The starting design is a nanobody that sits against the pilus assembly protein HicB from Bacillota, touching it with all three CDR loops. Every structure here is computed, and each change in binding is a prediction rather than a measurement.

Target: MNDTYVFPSVFHTEADGISIFFPDLPGCFSCADTMEQAFSRAKEALQLHLYGMEEDGETIPASSPVGKISLRAGETIAMIEAWMPPFRERMDNRATNKTVTIPRWLDTLARREKVNYSQLLQRALKSYLGVGENPSSRVHI

Starting nanobody: QLQLVESGGGLVQAGGSMRLSCAASRNLGLYAMGWHRQAPGKQRELVAKIIGVRTRYADSVKGRFTISRDNTKNTVYLQMNSLKVEDTAVYYCAAWDYYDRESYWGQGTQVTVSS

In silico complex, binder last:
């Protein structure tokens, strides 16, 4: 797993804007209305695609040499750099949905008391795992 | 060969809603997907496309139409709300493979909006 990747992208200009794809990364696409936006969106697409490959344990391919990429009229190559550590941190801190099943009588009571299920679950998990916002409860020895 | 089959078209009153579906013969993850339409005597025009996580719409349908996909069903949808008589056309599902430089088209489904 590397912290930095550089991949060639192809910007394909059409009447309705710019399409973006990465020859080495099948399924890594984006689009934009302006060239400035295209660079920003290409970076976002690359980071997200590489993150997904890392999470799935896929081997990230080597980037192709620019000279071996065939272009059509209206296309240009843009070399896109992905700096992954800040992106990984943002993705790891992102909220995720979990579907859980609880006894109906408990759900009825919790709803009556207007319990915040997400906050309660997070506190319980942090307590169980020994992580949290209150470091004064550290384990000794 | 990717095969695309549209469904969900028909007759609807102006102001109504309709959802078109496009079933694909294989996984959509490697394609940009879109909807085009062709009214009688007019050229085929782009309605909406979905590229990765991004969507684009023709100005005439912005705010009224929504393209989406369900990769578990290999299906692309076009939700059409606040339909106008001017939306009457044959609607085509299309897929683009930028890697093979190939386009694939469905047979089309008729949408008729009556006043």
């Amino acid at each position: 797993m590397n912290d930095t990747y550089v991949f060639p992208s192809v910007f394909h200009t059409e009447a309705d804007g710019i399409s973006i794809f990465f020859p080495d990364l099948p399924g890594c696409f984006s689009c934009a209305d302006t060239m400035e936006q295209a660079f920003s969106r290409a970076k976002e697409a690359l980071q997200l695609h590489l993150y997904g490959m890392e999470e799935d344990g896929e081997t990230i391919p080597a980037s192709s040499p620019v000279g071996k990429i065939s272009l059509r009229a209206g296309e240009t190559i843009a070399m896109i750099e992905a700096w992954m550590p800040p992106f990984r941190e943002r993705m790891d801190n992102r909220a995720t949905n979990k579907t859980v099943t609880i006894p109906r009588w408990l759900d009825t009571l919790a709803r009556r008391e207007k319990v915040n299920y997400s906050q309660l679950l997070q506190r319980a998990l942090k307590s169980y795992l020994g992580v949290g916002e209150n470091p004064s409860s550290r384990v000794h020895i | 060969q990717l095969q695309l089959v549209e469904s969900g078209g028909g007759l609807v009153q102006a102001g109504g809603s309709m959802r078109l579906s496009c079933a694909a013969s294989r996984n959509l993850g490697l394609y940009a997907m879109g909807w085009h339409r062709q009214a009688p005597g007019k050229q085929r025009e782009l309605v909406a496309k979905i590229i990765g996580v991004r969507t684009r719409y023709a100005d005439s349908v912005k705010g009224r139409f929504t393209i989406s996909r369900d990769n578990t069903k290999n299906t692309v949808y076009l939700q059409m709300n606040s339909l106008k008589v001017e939306d009457t056309a044959v609607y085509y599902c299309a897929a683009w493979d930028y890697y093979d430089r190939e386009s694939y088209w469905g047979q089309g489904t008729q949408v008729t909006v009556s006043s």

Residues are numbered sequentially along each chain, not by an antibody scheme. The binder's CDR2 lays Ile51 on a target strand running from Phe29 to Ala32, while its Lys49, Arg54 and Arg56 form salt bridges nearby. In CDR3, Tyr98 and Tyr99 gather around target Phe21, and Arg101 reaches target Glu75. CDR1 rests Leu30 on target Pro26. Each candidate is made from, and compared with, the best design so far, called the template.

## Serine at 54

Binder Arg54 pairs with target Glu44 and leans on target Cys31 and the like-charged Arg41. What does Arg54→Ser do?

It comes out behind in the prediction. The candidate has no reliable placement on the target, so its contacts are unknown, but serine is probably too short to replace arginine's packing or its salt bridge.

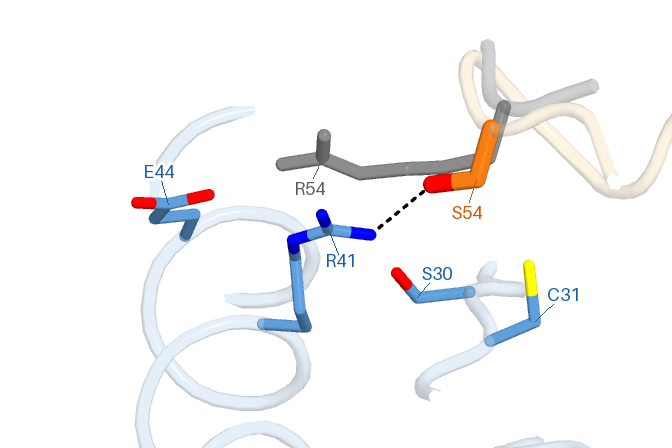
Arg54→Ser, with the old side chain gray, the new one orange, and target Ser30, Cys31, Arg41 and Glu44 blue. Each close-up shows one of several predicted models, with close polar atoms joined by dashes; the text goes by what most predictions agree on, which may be fewer bonds.

## Two CDR2 arginines

Binder Arg56 forms a salt bridge with target Asp33, touches Cys31 and hydrogen-bonds to the Asp16 backbone. What if it changes along with Arg54, in Arg54→His/Arg56→Asn?

The result is a predicted loss, with an uncertain pose. Giving up two salt bridges is a plausible cause, though the pair does not reveal each substitution's share.

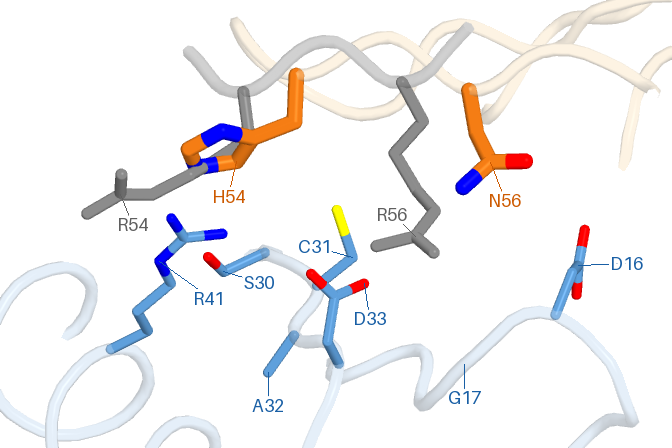
Arg54→His/Arg56→Asn beside target Asp16, Cys31, Asp33 and Arg41.

## Asparagine at 30, proline at 99

Binder Leu30 and Tyr99 both touch target Pro26. The tyrosine also lies against target Phe21, Pro23 and Phe29 and hydrogen-bonds to the backbone of Phe22, Leu25 and Gly27. How does Leu30→Asn/Tyr99→Pro fare?

It comes out level in the prediction, and the template stays. Asn30 still meets target Pro26, Pro99 makes no lasting contact, and binder Arg56 gains a hydrogen bond to the target's Ala32 backbone. These contacts do not readily explain why losing the tyrosine costs so little.

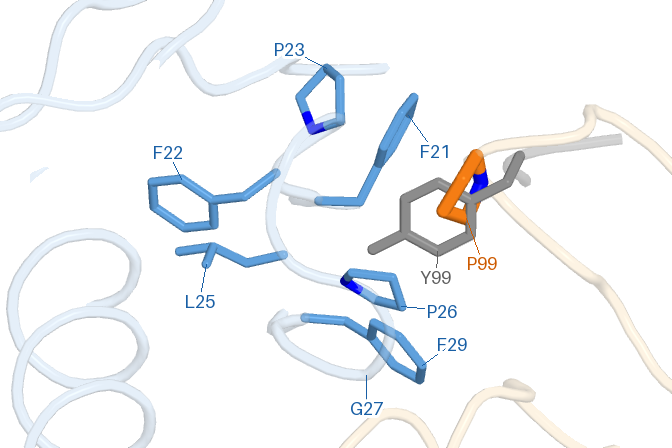
Tyr99→Pro beside target Phe21, Pro23, Pro26 and Phe29.

## Phenylalanine at 99

What happens when Tyr99→Phe keeps the ring but removes the hydroxyl facing the target's loop backbone?

Predicted binding is essentially unchanged, and the substitution is not kept. Phe99 touches only target Pro26, while binder Arg101 adds a backbone hydrogen bond to target Arg72. The tyrosine's hydrogen bonds seem to bring little net benefit, perhaps because water serves the same groups about as well.

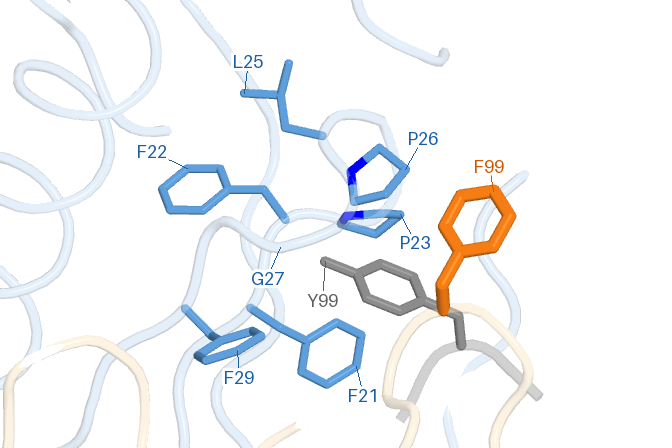
Tyr99→Phe beside target Phe22, Leu25, Pro26 and Gly27.

## Serine at 101

Binder Arg101 pairs with target Glu75, hydrogen-bonds to the Ser70 backbone and lies along Arg72 despite their shared charge. What follows from Arg101→Ser?

A large predicted loss follows. No dependable pose emerges, which suggests that the long, positive side chain anchors this edge of the interface.

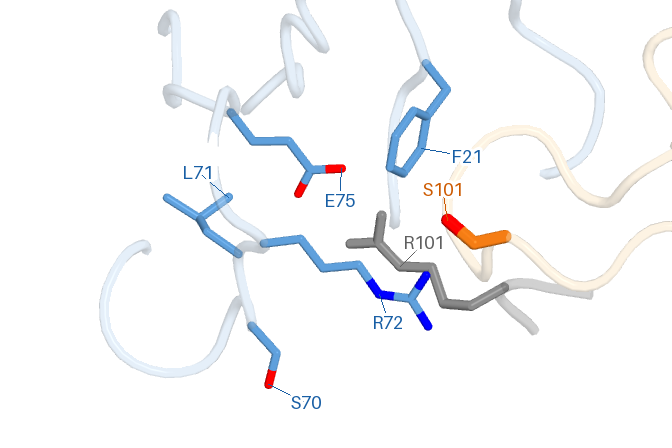
Arg101→Ser, laid onto the template's pose, near target Ser70, Arg72 and Glu75.

## Asparagine at 56

How does Arg56→Asn fare alone, replacing the residue that reaches target Asp16, Cys31 and Asp33?

This candidate falls behind in the prediction and cannot be placed with confidence. Asparagine can hydrogen-bond, but it likely lacks the reach and charge that suit a site between two target aspartates.

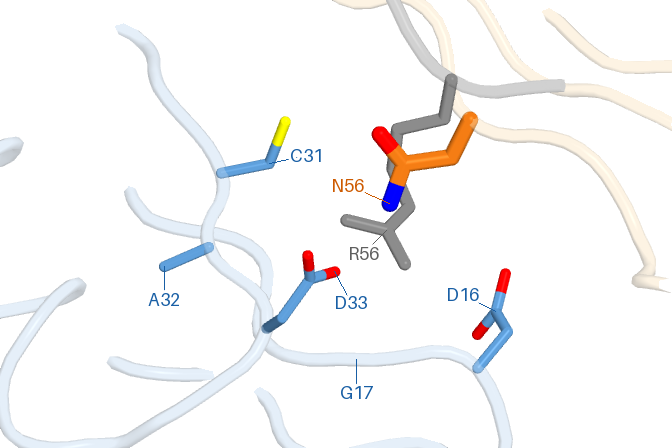
Arg56→Asn beside target Asp16, Cys31 and Asp33.

## Asparagine at 29, tyrosine at 101

Binder Gly29 only grazes target Gly27 and Phe29, whereas Arg101 holds the salt bridge to target Glu75. What comes of Gly29→Asn/Arg101→Tyr?

The prediction puts it far behind, with no settled pose. Since serine at 101 does similar damage alone, removing the arginine is the likelier cause, and aromatic bulk appears to be no replacement.

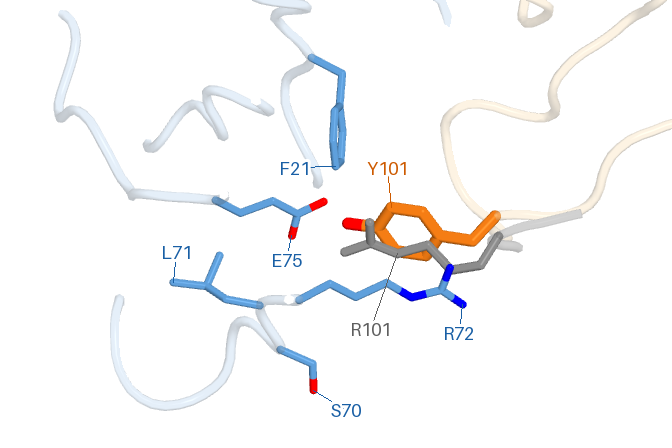
Arg101→Tyr, laid onto the template's pose, near target Ser70, Arg72 and Glu75.

## Glycine at 54, phenylalanine at 99

Arg54→Gly/Tyr99→Phe removes both the side chain paired with target Glu44 and the hydroxyl facing the target's loop. How does it compare?

It brings a predicted loss, and its placement is unclear. Phe99 is neutral alone, so suspicion falls on Gly54, which offers no side chain for packing and may loosen CDR2.

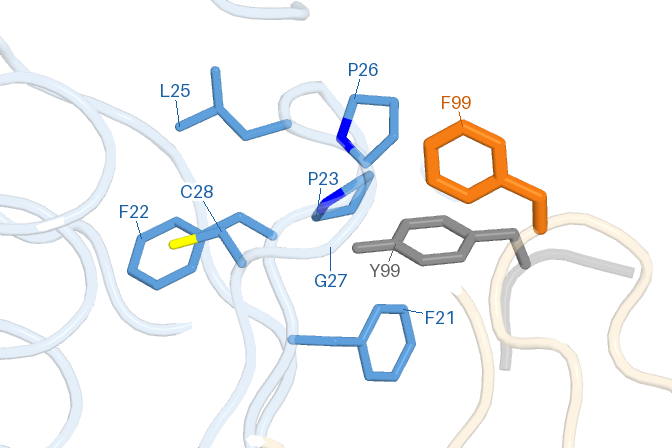
Tyr99→Phe beside target Phe21, Pro23, Pro26 and Cys28.

## Asparagine at 51

Binder Ile51 rests on target Phe29, Ser30 and Cys31. What does Ile51→Asn do there?

The candidate comes out behind in the prediction, without a trustworthy pose. An amide buried against this strand may give up its water without finding new hydrogen-bond partners.

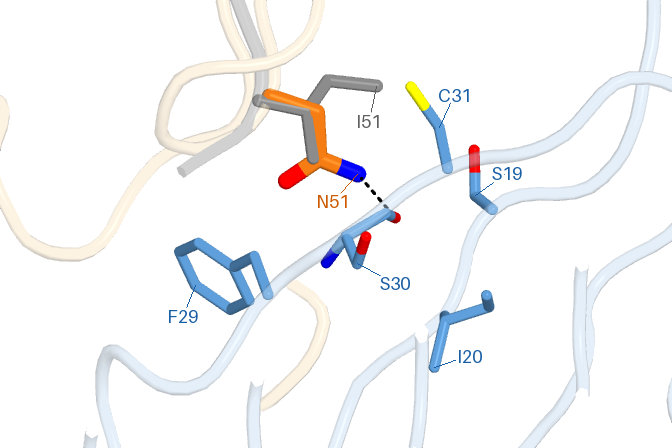
Ile51→Asn beside target Phe29, Ser30 and Cys31.

## Alanine at 51

And what does Ile51→Ala do against the same three target residues?

It gives a large predicted gain and becomes the template. Ala51 still touches target Ser30 and Cys31, and its neighbours adjust. Binder Lys49 trades its salt bridge with target Asp16 for a hydrogen bond to Ser19, and binder Val53 meets target Leu48. Binder Arg56 bonds to the target's Ala32 backbone, while Arg54 leaves target Cys31. A small nonpolar side chain probably lets CDR2 seat more comfortably than either isoleucine or asparagine allows.

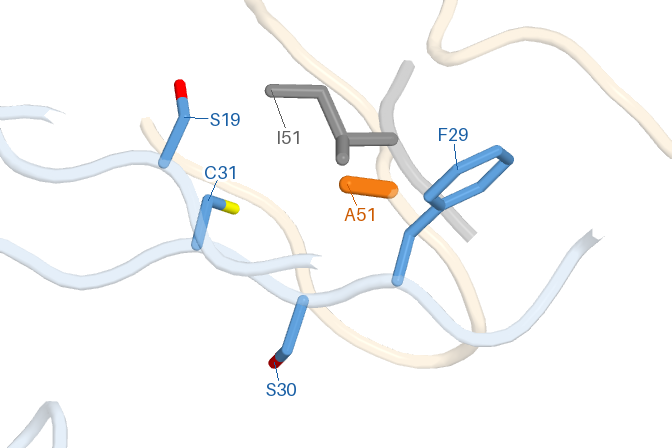
Ile51→Ala beside target Ser19, Phe29, Ser30 and Cys31.

## Tryptophans at 30 and 51

Binder Leu30 touches target Pro26, and Ala51 sits on target Ser30 and Cys31. What is the effect of Leu30→Trp/Ala51→Trp?

The predicted loss is large, and the pose is unresolved. Crowding at 51 would fit the preference for alanine, although Trp30 may contribute too.

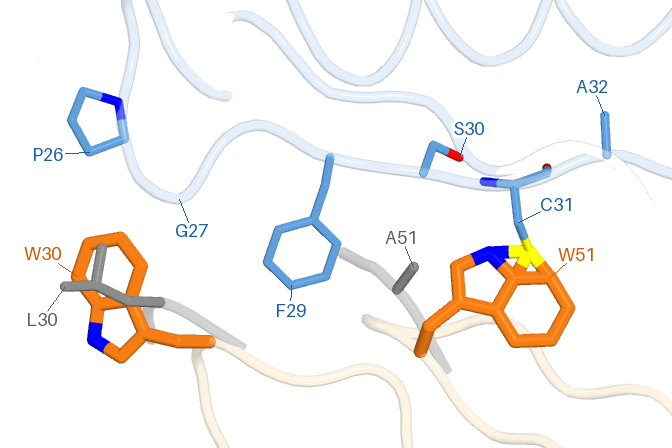
Leu30→Trp/Ala51→Trp beside target Pro26, Phe29, Ser30 and Cys31.

## Phenylalanine at 54

In the template, binder Arg54 still pairs with target Glu44 and presses against Arg41. How does Arg54→Phe fare?

It comes out ahead in the prediction and is carried forward. The ring lies against target Ser30 and the helix residues Arg41, Glu44 and Ala45. The backbone of binder Thr55 now bonds to target Arg41, and binder Lys62 pairs with target Asp33, though Val53 leaves target Leu48. Phenylalanine plausibly removes charge repulsion while filling space that serine and glycine leave empty. Histidine, the other ring tried, is more polar and appears only alongside the unfavorable Asn56.

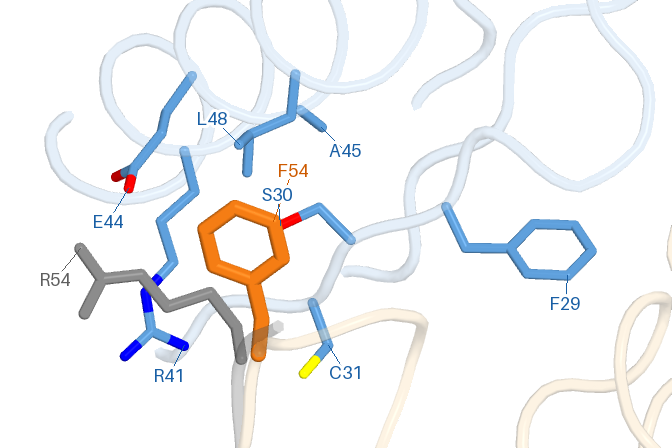
Arg54→Phe beside target Ser30, Arg41, Glu44 and Ala45.

## Tyrosine at 29

Binder Gly29 just brushes target Gly27 and Phe29. What does Gly29→Tyr change?

The prediction is about even, so the template stands. Tyr29 makes the same faint contacts, suggesting that its ring lies outside the interface.

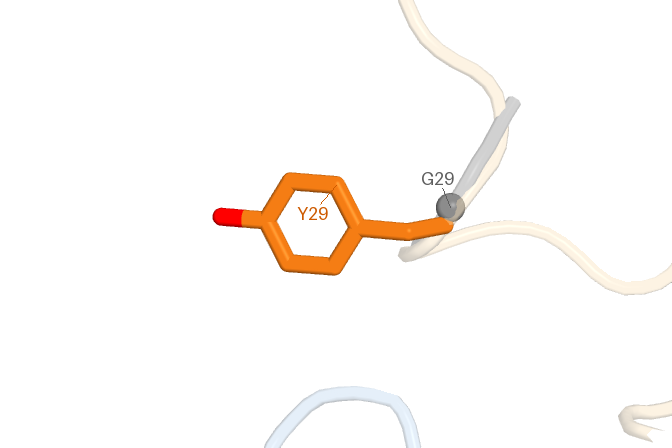
Gly29→Tyr, with no target residue close enough to be drawn.

## Methionine at 56, glutamate at 101

Binder Arg56 now pairs with both target Asp16 and Asp33, while Arg101 pairs with target Glu75 beside Arg72. Where does Arg56→Met/Arg101→Glu land?

It lands far behind in the prediction. Met56 stays against target Cys31 and Ala32 but loses the salt bridges and hydrogen bonds. Glu101 forms a salt bridge with target Arg72, yet sits near the negative Glu75. The new pairing apparently cannot repay what is lost, though the two substitutions' effects cannot be separated.

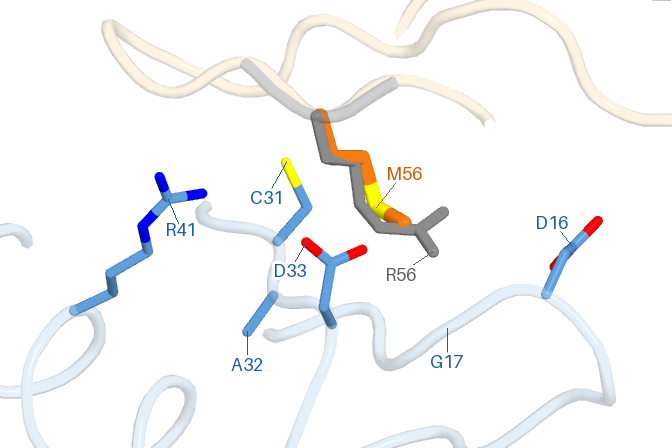
Arg56→Met beside target Asp16, Cys31, Ala32 and Asp33.

## Alanine at 29, histidine at 99

Binder Gly29 hardly reaches the target, while Tyr99 nestles in the target loop around Pro23 and Pro26. What results from Gly29→Ala/Tyr99→His?

There is no clear predicted change, and neither substitution is kept. Ala29 remains peripheral, His99 only skims target Pro23, and binder Lys49 loses its salt bridge to target Glu14. Once again, position 99 seems to matter less than its contacts suggest.

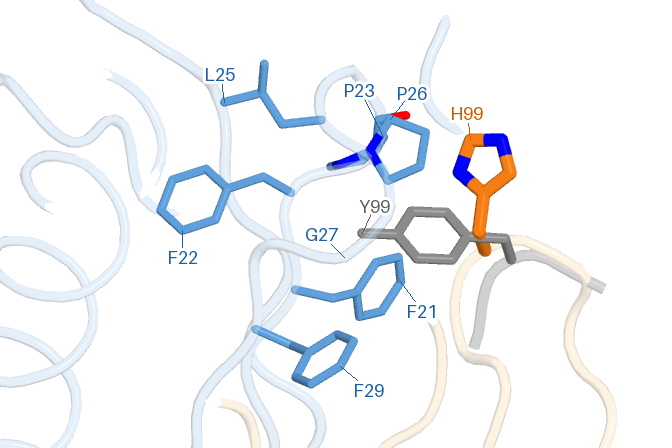
Tyr99→His beside target Phe21, Pro23, Pro26 and Phe29.

## Asparagine at 52, alanine at 100

Binder Gly52 makes only glancing contact with target Phe29, and binder Asp100 has no consistent target partner. What does Gly52→Asn/Asp100→Ala do?

The pair yields a predicted gain and becomes the template. Asn52 lies against target Phe29 and hydrogen-bonds to the backbone of Gly27 and Phe29, while Ala100 stays unengaged. Binder Tyr99 adds a bond to the target's Cys28 backbone, and Leu30 leaves target Pro26. The asparagine's bonds are the most visible explanation, but removing the charge at 100 may also help.

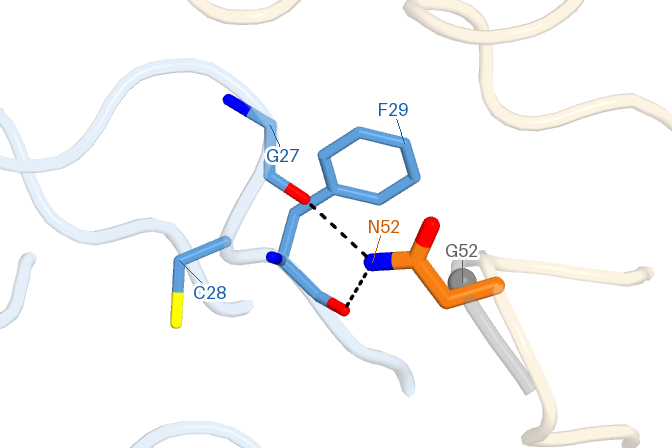
Gly52→Asn beside target Gly27, Cys28 and Phe29.

## The resulting design

The best design carries Ile51→Ala/Gly52→Asn/Arg54→Phe/Asp100→Ala. It comes out far ahead of the start in the prediction, with a confidently modelled interface.

Final nanobody: QLQLVESGGGLVQAGGSMRLSCAASRNLGLYAMGWHRQAPGKQRELVAKIANVFTRYADSVKGRFTISRDNTKNTVYLQMNSLKVEDTAVYYCAAWDYYARESYWGQGTQVTVSS

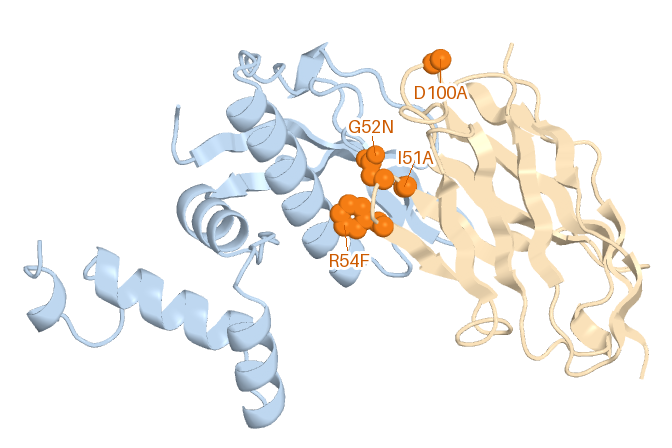
The whole final complex, with the target pale blue, the binder pale orange and side chains that differ from the start as orange spheres.

The predictions favor a binder whose CDR2 fits closely along the target's Phe29 to Ala32 strand. That means a small nonpolar residue at binder position 51, a hydrophobic ring at 54 against the target helix, and arginine at 56 between target Asp16 and Asp33. Asparagine at 52, bonding to the target backbone, is favored together with alanine at 100. In CDR3, the predictions favor arginine at 101, reaching target Glu75 and Ser70: every candidate that replaces it falls far behind.

Binder positions 29 and 99 tolerate several side chains, even though Tyr99 looks closely engaged. What the predictions advise against is a polar or bulky residue at 51, a very small one at 54, and the loss of either arginine at 56 or 101.